# A minibinder against Marseilleviridae thymidine kinase

Target, thymidine kinase from Marseilleviridae: MYSNSGLEIICGPMRSGKTTELRRRLGVFSSIGFKVLYVNSSKDTRKGPDNSTNFSTHNSELSGRNNAFPSQKVLFIKDIDFTDFDVIGIDEAQFFKEEDFALRVMNIVRSGKRVILSGLDGDSTQKKMGKILSLIPQADTVSKLLASCEFCAKKKLMVPAPFTKRLSDEQEQEVIGNDYASVCRACL

Starting minibinder: RRVREIPDKREAAALMLSADPSQNRAELEAEAKKAGFGSNSDVALSPDGKYIYVLDNDEKKFYRIDR

Predicted structure:
């Protein structure tokens, strides 16, 4: 008997399209009849693409914007109400730092569900971030996405960016418009 | 013909889910736009790079674009 259970990991730096890829996968599962759930951390105070606490859009140039997915905002993985769903997408998974993170995620998988984690893999010093990487040995797939290097983009060059750099120079912060930039190794 | 519908939804979904995420998603979206797909479409690149898979969310139909 076929089981839909499994674990997928999407990781990479800021602005690498992780949330877009998560939404794409959830959308494909939904289009063939699976019940999907989008989950985000209560610690994530950033607005979604549609300025709401739910995964829903009206005007989008990207996938997943035709309808809202059911969504939950939780503080801990144990607080996710997943019983009625087949596929659970967990966005910004680096915010879940509880000691039993991996156990709780794998409990969802072992209950017959598919879990797709999306989150940052490294901080601005290239050290591991959160507990998402501890689940790599358990994952059916791992996708590391790349951003576009924001400094190379100022030179009109399309260079992949694996890294997040904290901008300590106020002049760089003003030019980039943020305290952080996605950068290639040469610009690190 | 560059564009072909994949009418079997399970086959189409398996193809889209098996496709690698792309570093150049904007490029893939631009190619899909040239083929006549609107902004409410999901795109994915086949592992060998020969095809772009498209889920048209307005029509709820799946397509393959030969690159």
């Amino acid at each position: 008997m076929y089981s839909n259970s499994g674990l997928e990991i999407i990781c990479g730096p800021m602005r690498s399209g992780k949330t877009t890829e998560l939404r794409r996968r959830l959308g494909v599962f939904s289009s063939i009849g699976f019940k999907v759930l989008y989950v985000n951390s209560s610690k994530d105070t950033r607005k979604g693409p549609d300025n709401s606490t739910n995964f829903s859009t009206h005007n989008s140039e990207l996938s997943g914007r035709n309808n809202a997915f059911p969504s939950q905002k939780v503080l801990f993985i144990k607080d996710i109400d997943f019983t009625d769903f087949d596929v659970i997408g967990i966005d910004e998974a680096q915010f879940f730092k509880e000691e039993d993170f991996a156990l709780r995620v794998m409990n969802i998988v072992r209950s017959g569900k598919r879990v797709i984690l999306s989150g940052l893999d490294g901080d601005s010093t290239q050290k591991k971030m959160g507990k998402i990487l501890s689940l790599i040995p358990q994952a059916d797939t791992v996708s590391k996405l790349l951003a576009s290097c924001e400094f190379c983009a100022k030179k009109k060059l399309m260079v992949p960016a694996p890294f997040t750099k904290r901008l300590s120079d106020e002049q760089e912060q003003e030019v980039i418009g943020n305290d952080y930039a996605s950068v290639c190794r040469a610009c690190l | 013909r560059r564009v072909r519908e994949i009418p079997d939804k399970r086959e189409a979904a398996a193809l889209m889910l098996s496709a690698d995420p792309s570093q150049n998603r904007a490029e893939l979206e631009a190619e899909a736009k040239k083929a006549g797909f609107g902004s409410n479409s999901d795109v994915a690149l086949s592992p060998d790079g020969k095809y772009i898979y498209v889920l048209d969310n307005d029509e709820k139909k799946f397509y393959r674009i030969d690159r």

All structures and binding effects described here came from computation, not from measurement.

## Strand 2, helix 1 and the adjoining loop

Step 1 made p.Ala44Gly, which the model reckoned a weaker binder than the template (the best design so far, here the starting one). Ala44, in the binder's strand 2, had only grazed the target's Arg24, yet the variant could not be placed reliably on the target. Glycine favors strands poorly, so the cost may have been to the binder's own fold.

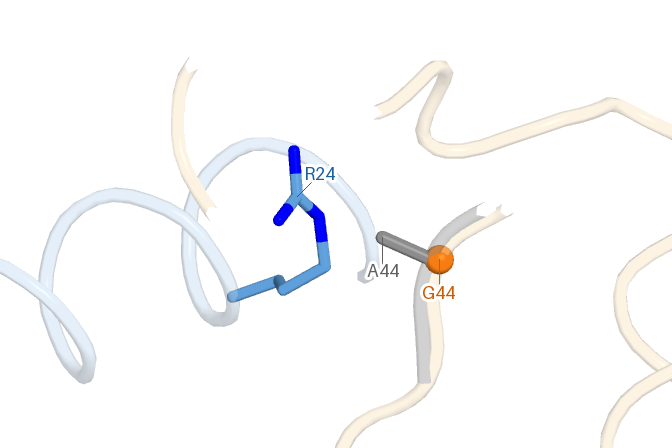
The p.Ala44Gly variant laid onto the template's pose near the target's Arg24, with the old side chain gray, the new one orange and target residues blue. Each close-up shows one of several predicted models, with close polar atoms joined by dashes; the description keeps to bonds found in a majority of the models.

Step 2 combined p.Met16Tyr and p.Pro21Leu, a pair predicted to be detrimental to binding. In the binder's helix 1, Met16 had hydrogen-bonded through backbone to the target's Arg24 and rested against Val28. Pro21, in the following loop, had lain against the target's Glu21 and Leu145. No dependable pose emerged, and neither mutation could be blamed alone.

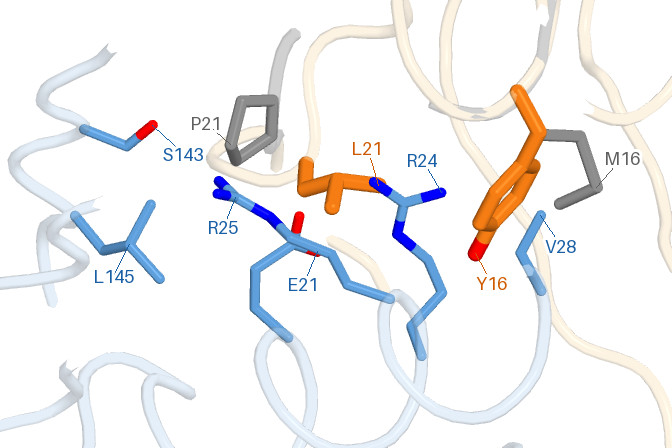
The p.Met16Tyr and p.Pro21Leu variant laid onto the template's pose near the target's Glu21, Arg24, Val28 and Leu145.

Step 3 tested p.Pro21His alone, and its affinity was estimated to be lower than the template's. The placement was again uncertain. Proline's compact ring restrains the backbone, and it may have held the loop in a shape that suited the target's Glu21 and Leu145. The starting design remained the template.

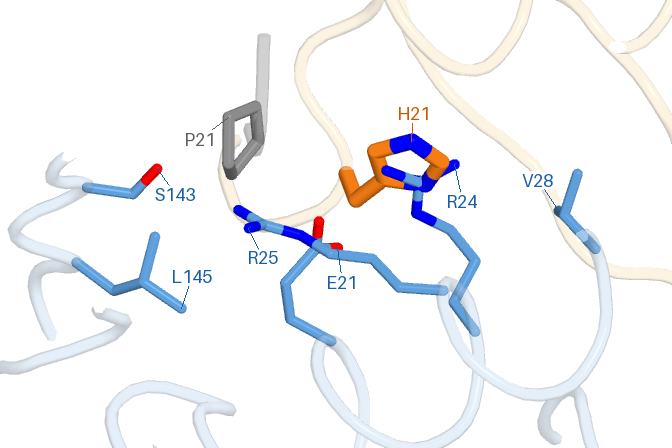
The p.Pro21His variant laid onto the template's pose near the target's Glu21 and Leu145.

## Around the target's Val28, Ser31 and Ile32

Step 4 introduced p.Glu29Leu and p.Asn57Gln, giving a stronger predicted binder that became the template. Binder position 29, in helix 2, made no consistent target contact before or after. Neither had Asn57, in a loop, but the longer Gln57 brushed the target's Gly27, Ser31 and Arg65. The binder's Arg25 traded packing on the target's Thr20 for Arg24, and Met16 lost touch with Val28. Glutamine's reach or leucine's taste for helices might have helped, but their effects were not separated.

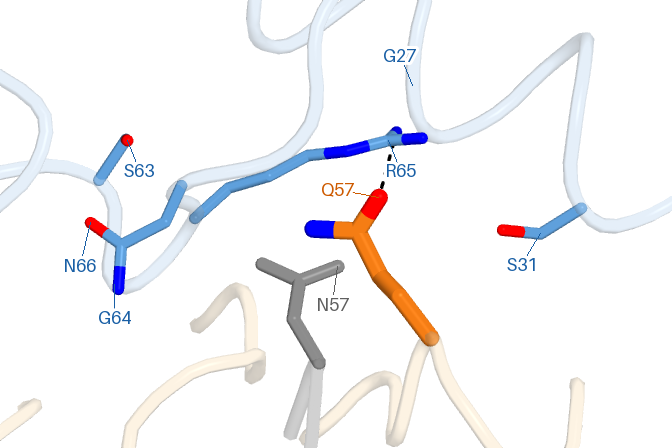
The p.Asn57Gln mutation near the target's Gly27, Ser31 and Arg65.

Step 5 paired p.Ala14Ile with p.Leu55Tyr and was computed to be highly detrimental to binding. Ala14, in helix 1, had sat against the target's Tyr2, and Leu55, in strand 3, against Val28 and Ser31. The variant had no trustworthy pose. Both mutations added bulk at existing contacts, so either could have caused crowding.

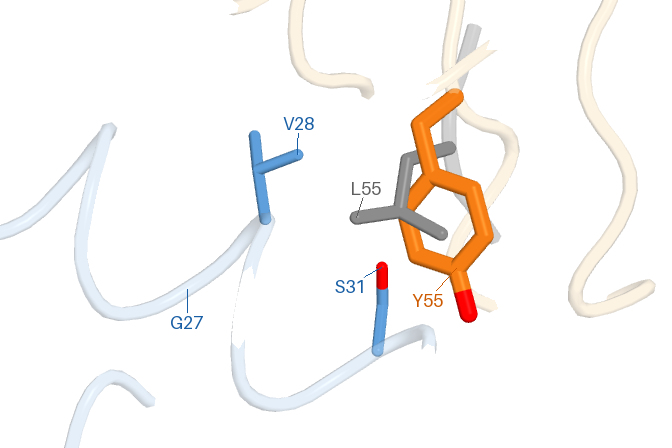
The p.Leu55Tyr mutation near the target's Gly27, Val28 and Ser31.

Step 6 made p.Ala13Pro and p.Met16Phe, and the estimated affinity fell far below the template's. Ala13 had touched the target's Ile32, while Met16 had supplied the backbone hydrogen bond to Arg24. The model could not settle on a placement. Proline lacks the amide hydrogen a helix needs and may have distorted helix 1, though the rigid ring at position 16 could also have contributed.

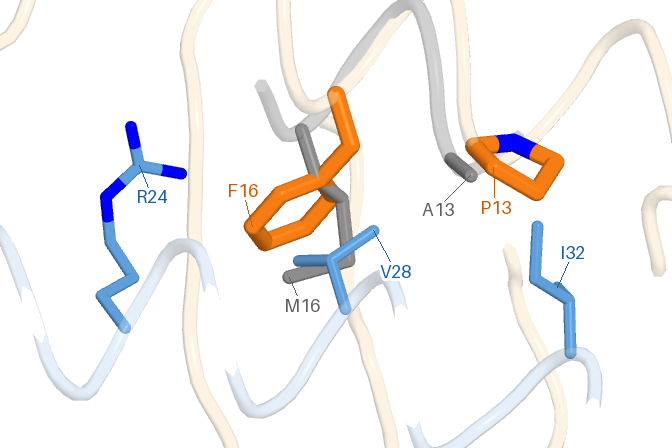
The p.Ala13Pro and p.Met16Phe mutations near the target's Arg24, Val28 and Ile32.

## The sheet and helix 1 along the target's helix

Step 7 made p.Asp42Asn, by the model's reckoning a stronger binder, and this became the template. Asp42, in strand 2, had packed against the target's Arg24 without a salt bridge. Asn42 kept that packing and added a hydrogen bond to the Arg24 backbone, while Met16 regained Val28. An amide can donate a hydrogen bond where a carboxylate cannot, which probably mattered more here than an opposite charge beside the arginine.

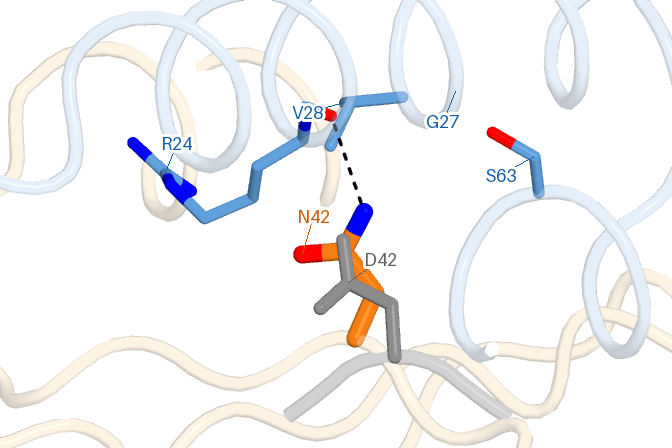
The p.Asp42Asn mutation near the target's Arg24, Gly27 and Val28.

In step 8, p.Leu55Glu was predicted to harm binding severely. Glu55 formed a hydrogen bond to the target's Ser31 but gave up leucine's packing against Val28 and Ser31. The binder's Lys60 also lost contact with Ser31. One hydrogen bond was presumably poor payment for losing a nonpolar contact and bringing a charge close to valine.

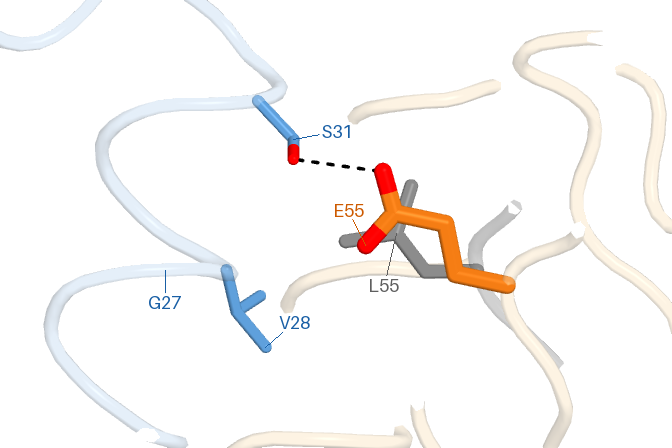
The p.Leu55Glu mutation near the target's Val28 and Ser31.

Step 9 tried p.Leu17Met, whose affinity was estimated to be lower than the template's. From helix 1, methionine met the same target residues as leucine had, Arg25, Val28 and Phe29, although the binder's Lys60 came away from Ser31. The contacts at position 17 did not explain the loss. Leucine's branched shape may simply have fitted better than a flexible, unbranched chain.

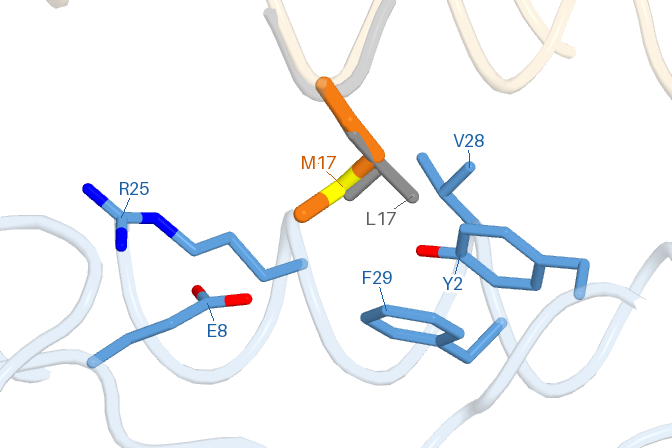
The p.Leu17Met mutation near the target's Arg25, Val28 and Phe29.

Step 10 joined p.Asn42Lys and p.Arg64Ala, producing a much weaker modelled binder with no reliable pose. Asn42 had both packed against the target's Arg24 and bonded to its backbone, whereas Arg64, in strand 4, had no lasting target contact. Lysine replaced a short amide with a long, positive chain near the target's run of Arg23, Arg24 and Arg25. Repulsion was a plausible cause, but a structural role for the binder's Arg64 could not be excluded.

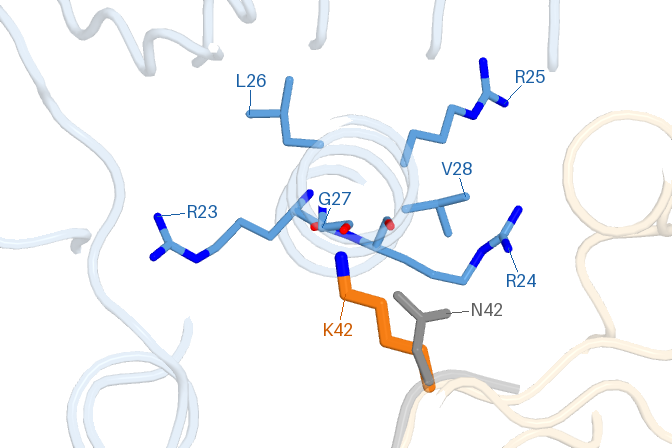
The p.Asn42Lys mutation laid onto the template's pose near the target's Arg23, Arg24 and Arg25.

## Helix 1 and the target's nonpolar patch

In step 11, p.Ala13Met was computed to be detrimental to binding. Alanine had touched only the target's Ile32, while methionine also reached Tyr2, Val28 and Phe29. The binder's Lys9 gained packing against Ile32, and its Arg10 a hydrogen bond to the target's Asn4. These additions left the outcome unexplained, and showed that more contacts need not mean a better design.

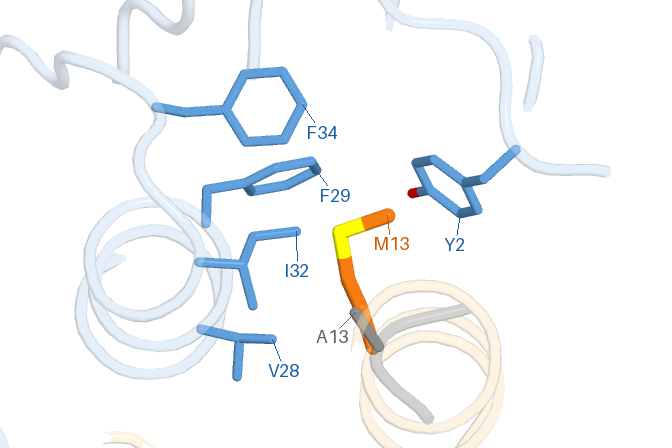
The p.Ala13Met mutation near the target's Tyr2, Val28, Phe29 and Ile32.

Step 12 combined p.Arg10Asn and p.Leu17Val, with an estimated affinity far below the template's. Arg10, in helix 1, had skimmed the target's Ile32 and Phe34, and Asn10 skimmed only Ile32. Val17 kept leucine's partners, Arg25, Val28 and Phe29, but the binder's Lys60 lost Ser31. Valine is shorter than leucine, and both new residues favor helices less than those they replaced, so either mutation might have been responsible.

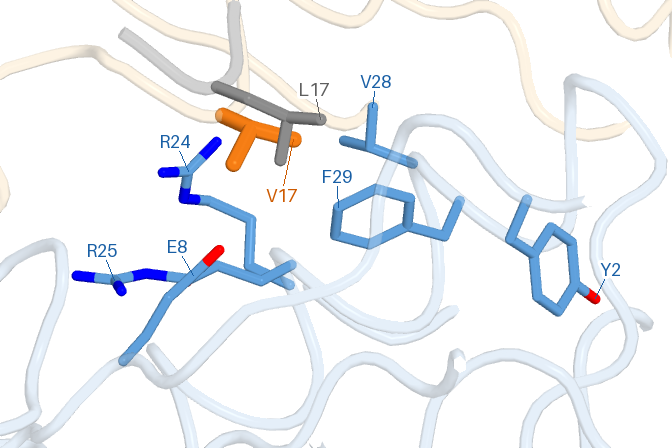
The p.Leu17Val mutation near the target's Arg25, Val28 and Phe29.

## Helix 2, strand 4 and their neighbors

Step 13 made p.Arg25Phe, which the model reckoned a far stronger binder, and it became the template. The binder's Arg25, in helix 2, had formed a salt bridge with the target's Glu21, but had also pressed against the like-charged Arg24. Phe25 packed against Thr20 and Arg24, and the binder's Pro21 gained the target's Ser143. A neutral ring can lie along an arginine side chain without repelling it. That relief and the added packing apparently outweighed the lost salt bridge.

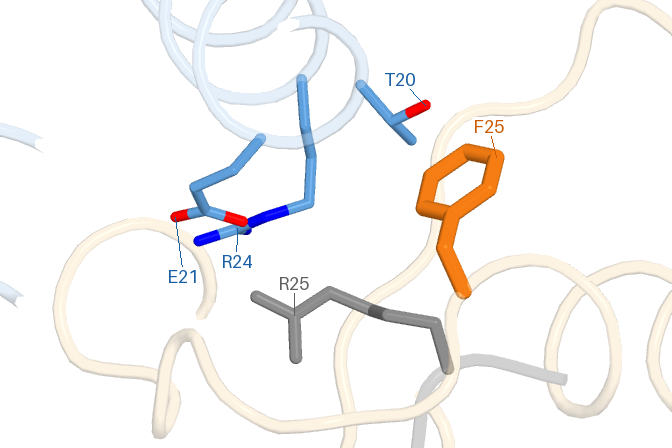
The p.Arg25Phe mutation near the target's Thr20, Glu21 and Arg24.

In step 14, p.Lys60Phe was predicted to be very detrimental to binding. Lys60, in strand 4, had rested on the target's Ser31. Phe60 touched both Ser31 and Asn67, but the binder shifted. Its Lys9 gained a backbone hydrogen bond to Ser31 and packing against Ile32, and Asn42 gained a hydrogen bond to Arg24. Meanwhile Pro21 lost Ser143, Phe25 lost Thr20, and Gln57 lost the hydrogen bond it had by then formed with Asn67. The ring seemed to fit this polar spot only at the expense of contacts elsewhere.

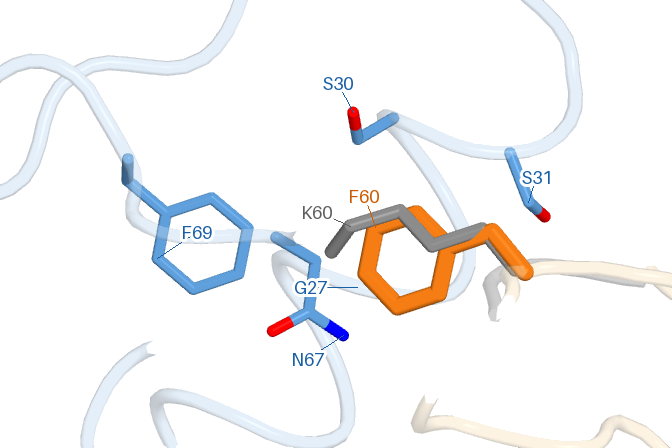
The p.Lys60Phe mutation near the target's Ser31 and Asn67, with the old binder laid onto the new pose.

Step 15 paired p.Met16Trp with p.Pro21Ser, and affinity was estimated to be much lower than the template's. Met16 had engaged the target's Arg24 and Val28, and Pro21 had covered Glu21, Ser143 and Leu145. No convincing pose was found. Tryptophan may have been too large, or serine may have loosened the loop, but the pairing left the cause open.

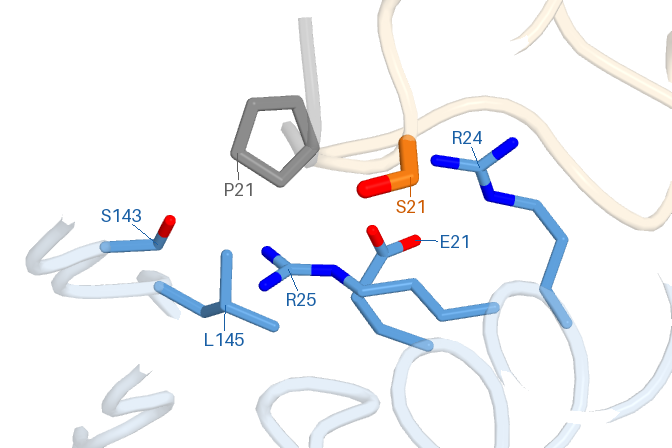
The p.Pro21Ser mutation laid onto the template's pose near the target's Glu21, Ser143 and Leu145.

Step 16 tried p.Leu17Phe, by the model's reckoning a much weaker binder than the template. Leu17 now nestled among the target's Tyr2, Arg25, Val28 and Phe29, whereas Phe17 retained only Val28 and Phe29. Together with the methionine and valine variants, this suggested that the site selected for leucine's shape and that nonpolar character alone was insufficient.

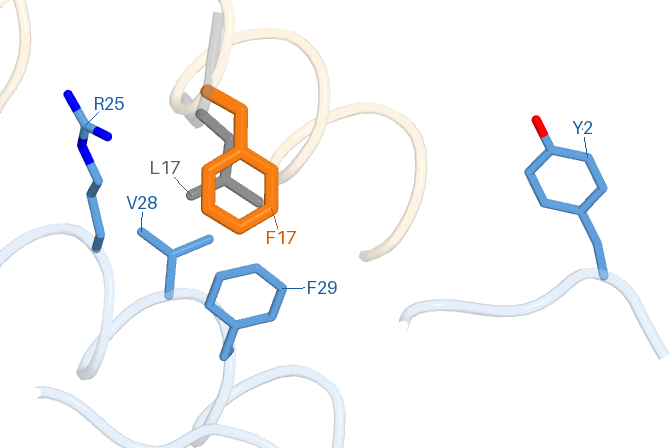
The p.Leu17Phe mutation near the target's Tyr2, Arg25, Val28 and Phe29.

## The whole interface

The best design was the template from step 13, carrying p.Arg25Phe, p.Glu29Leu, p.Asp42Asn and p.Asn57Gln. It was predicted to bind far better than the starting design, with a confidently modelled interface.

Final minibinder: RRVREIPDKREAAALMLSADPSQNFAELLAEAKKAGFGSNSNVALSPDGKYIYVLDQDEKKFYRIDR

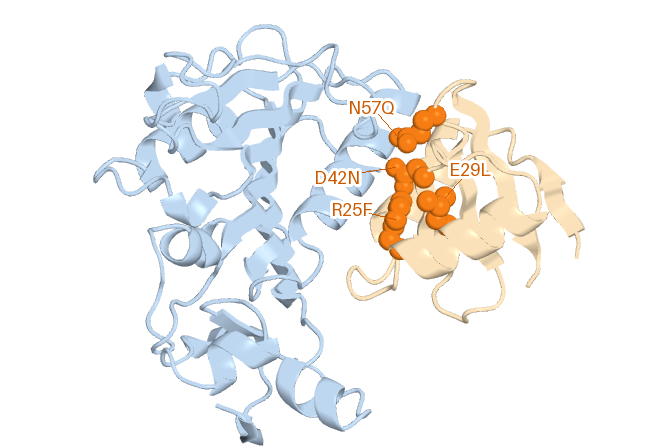
The final complex, with the target pale blue, the binder pale orange and the side chains that differ from the start as orange spheres.

The modelled interface centered on the target's helical stretch from Thr20 to Ile32. Around its Arg24, the predictions favored neutral binder residues: an aromatic ring at position 25 for packing and a short amide at 42 for a backbone hydrogen bond. Along the target's Val28, Phe29 and Ile32, they favored nonpolar side chains of the right size, with alanine at binder position 13 and leucine at 17 and 55. Met16 was worth keeping, although its aromatic replacements were never tested alone, and Phe62 also packed against Ile32.

At the edges, the predictions favored proline at binder position 21, facing the target's Ser143 and Leu145, and a flexible lysine at 60 against Ser31. The binder's Asn40 and Gln57 offered amide hydrogen bonds to the target's Asn67, though their separate worth was untested. The predictions argued against positive charge beside the target's Arg24, a carboxylate beside its Val28, added bulk at binder positions 13, 17 and 60, and residues likely to unsettle the binder's helix 1 or strand 2.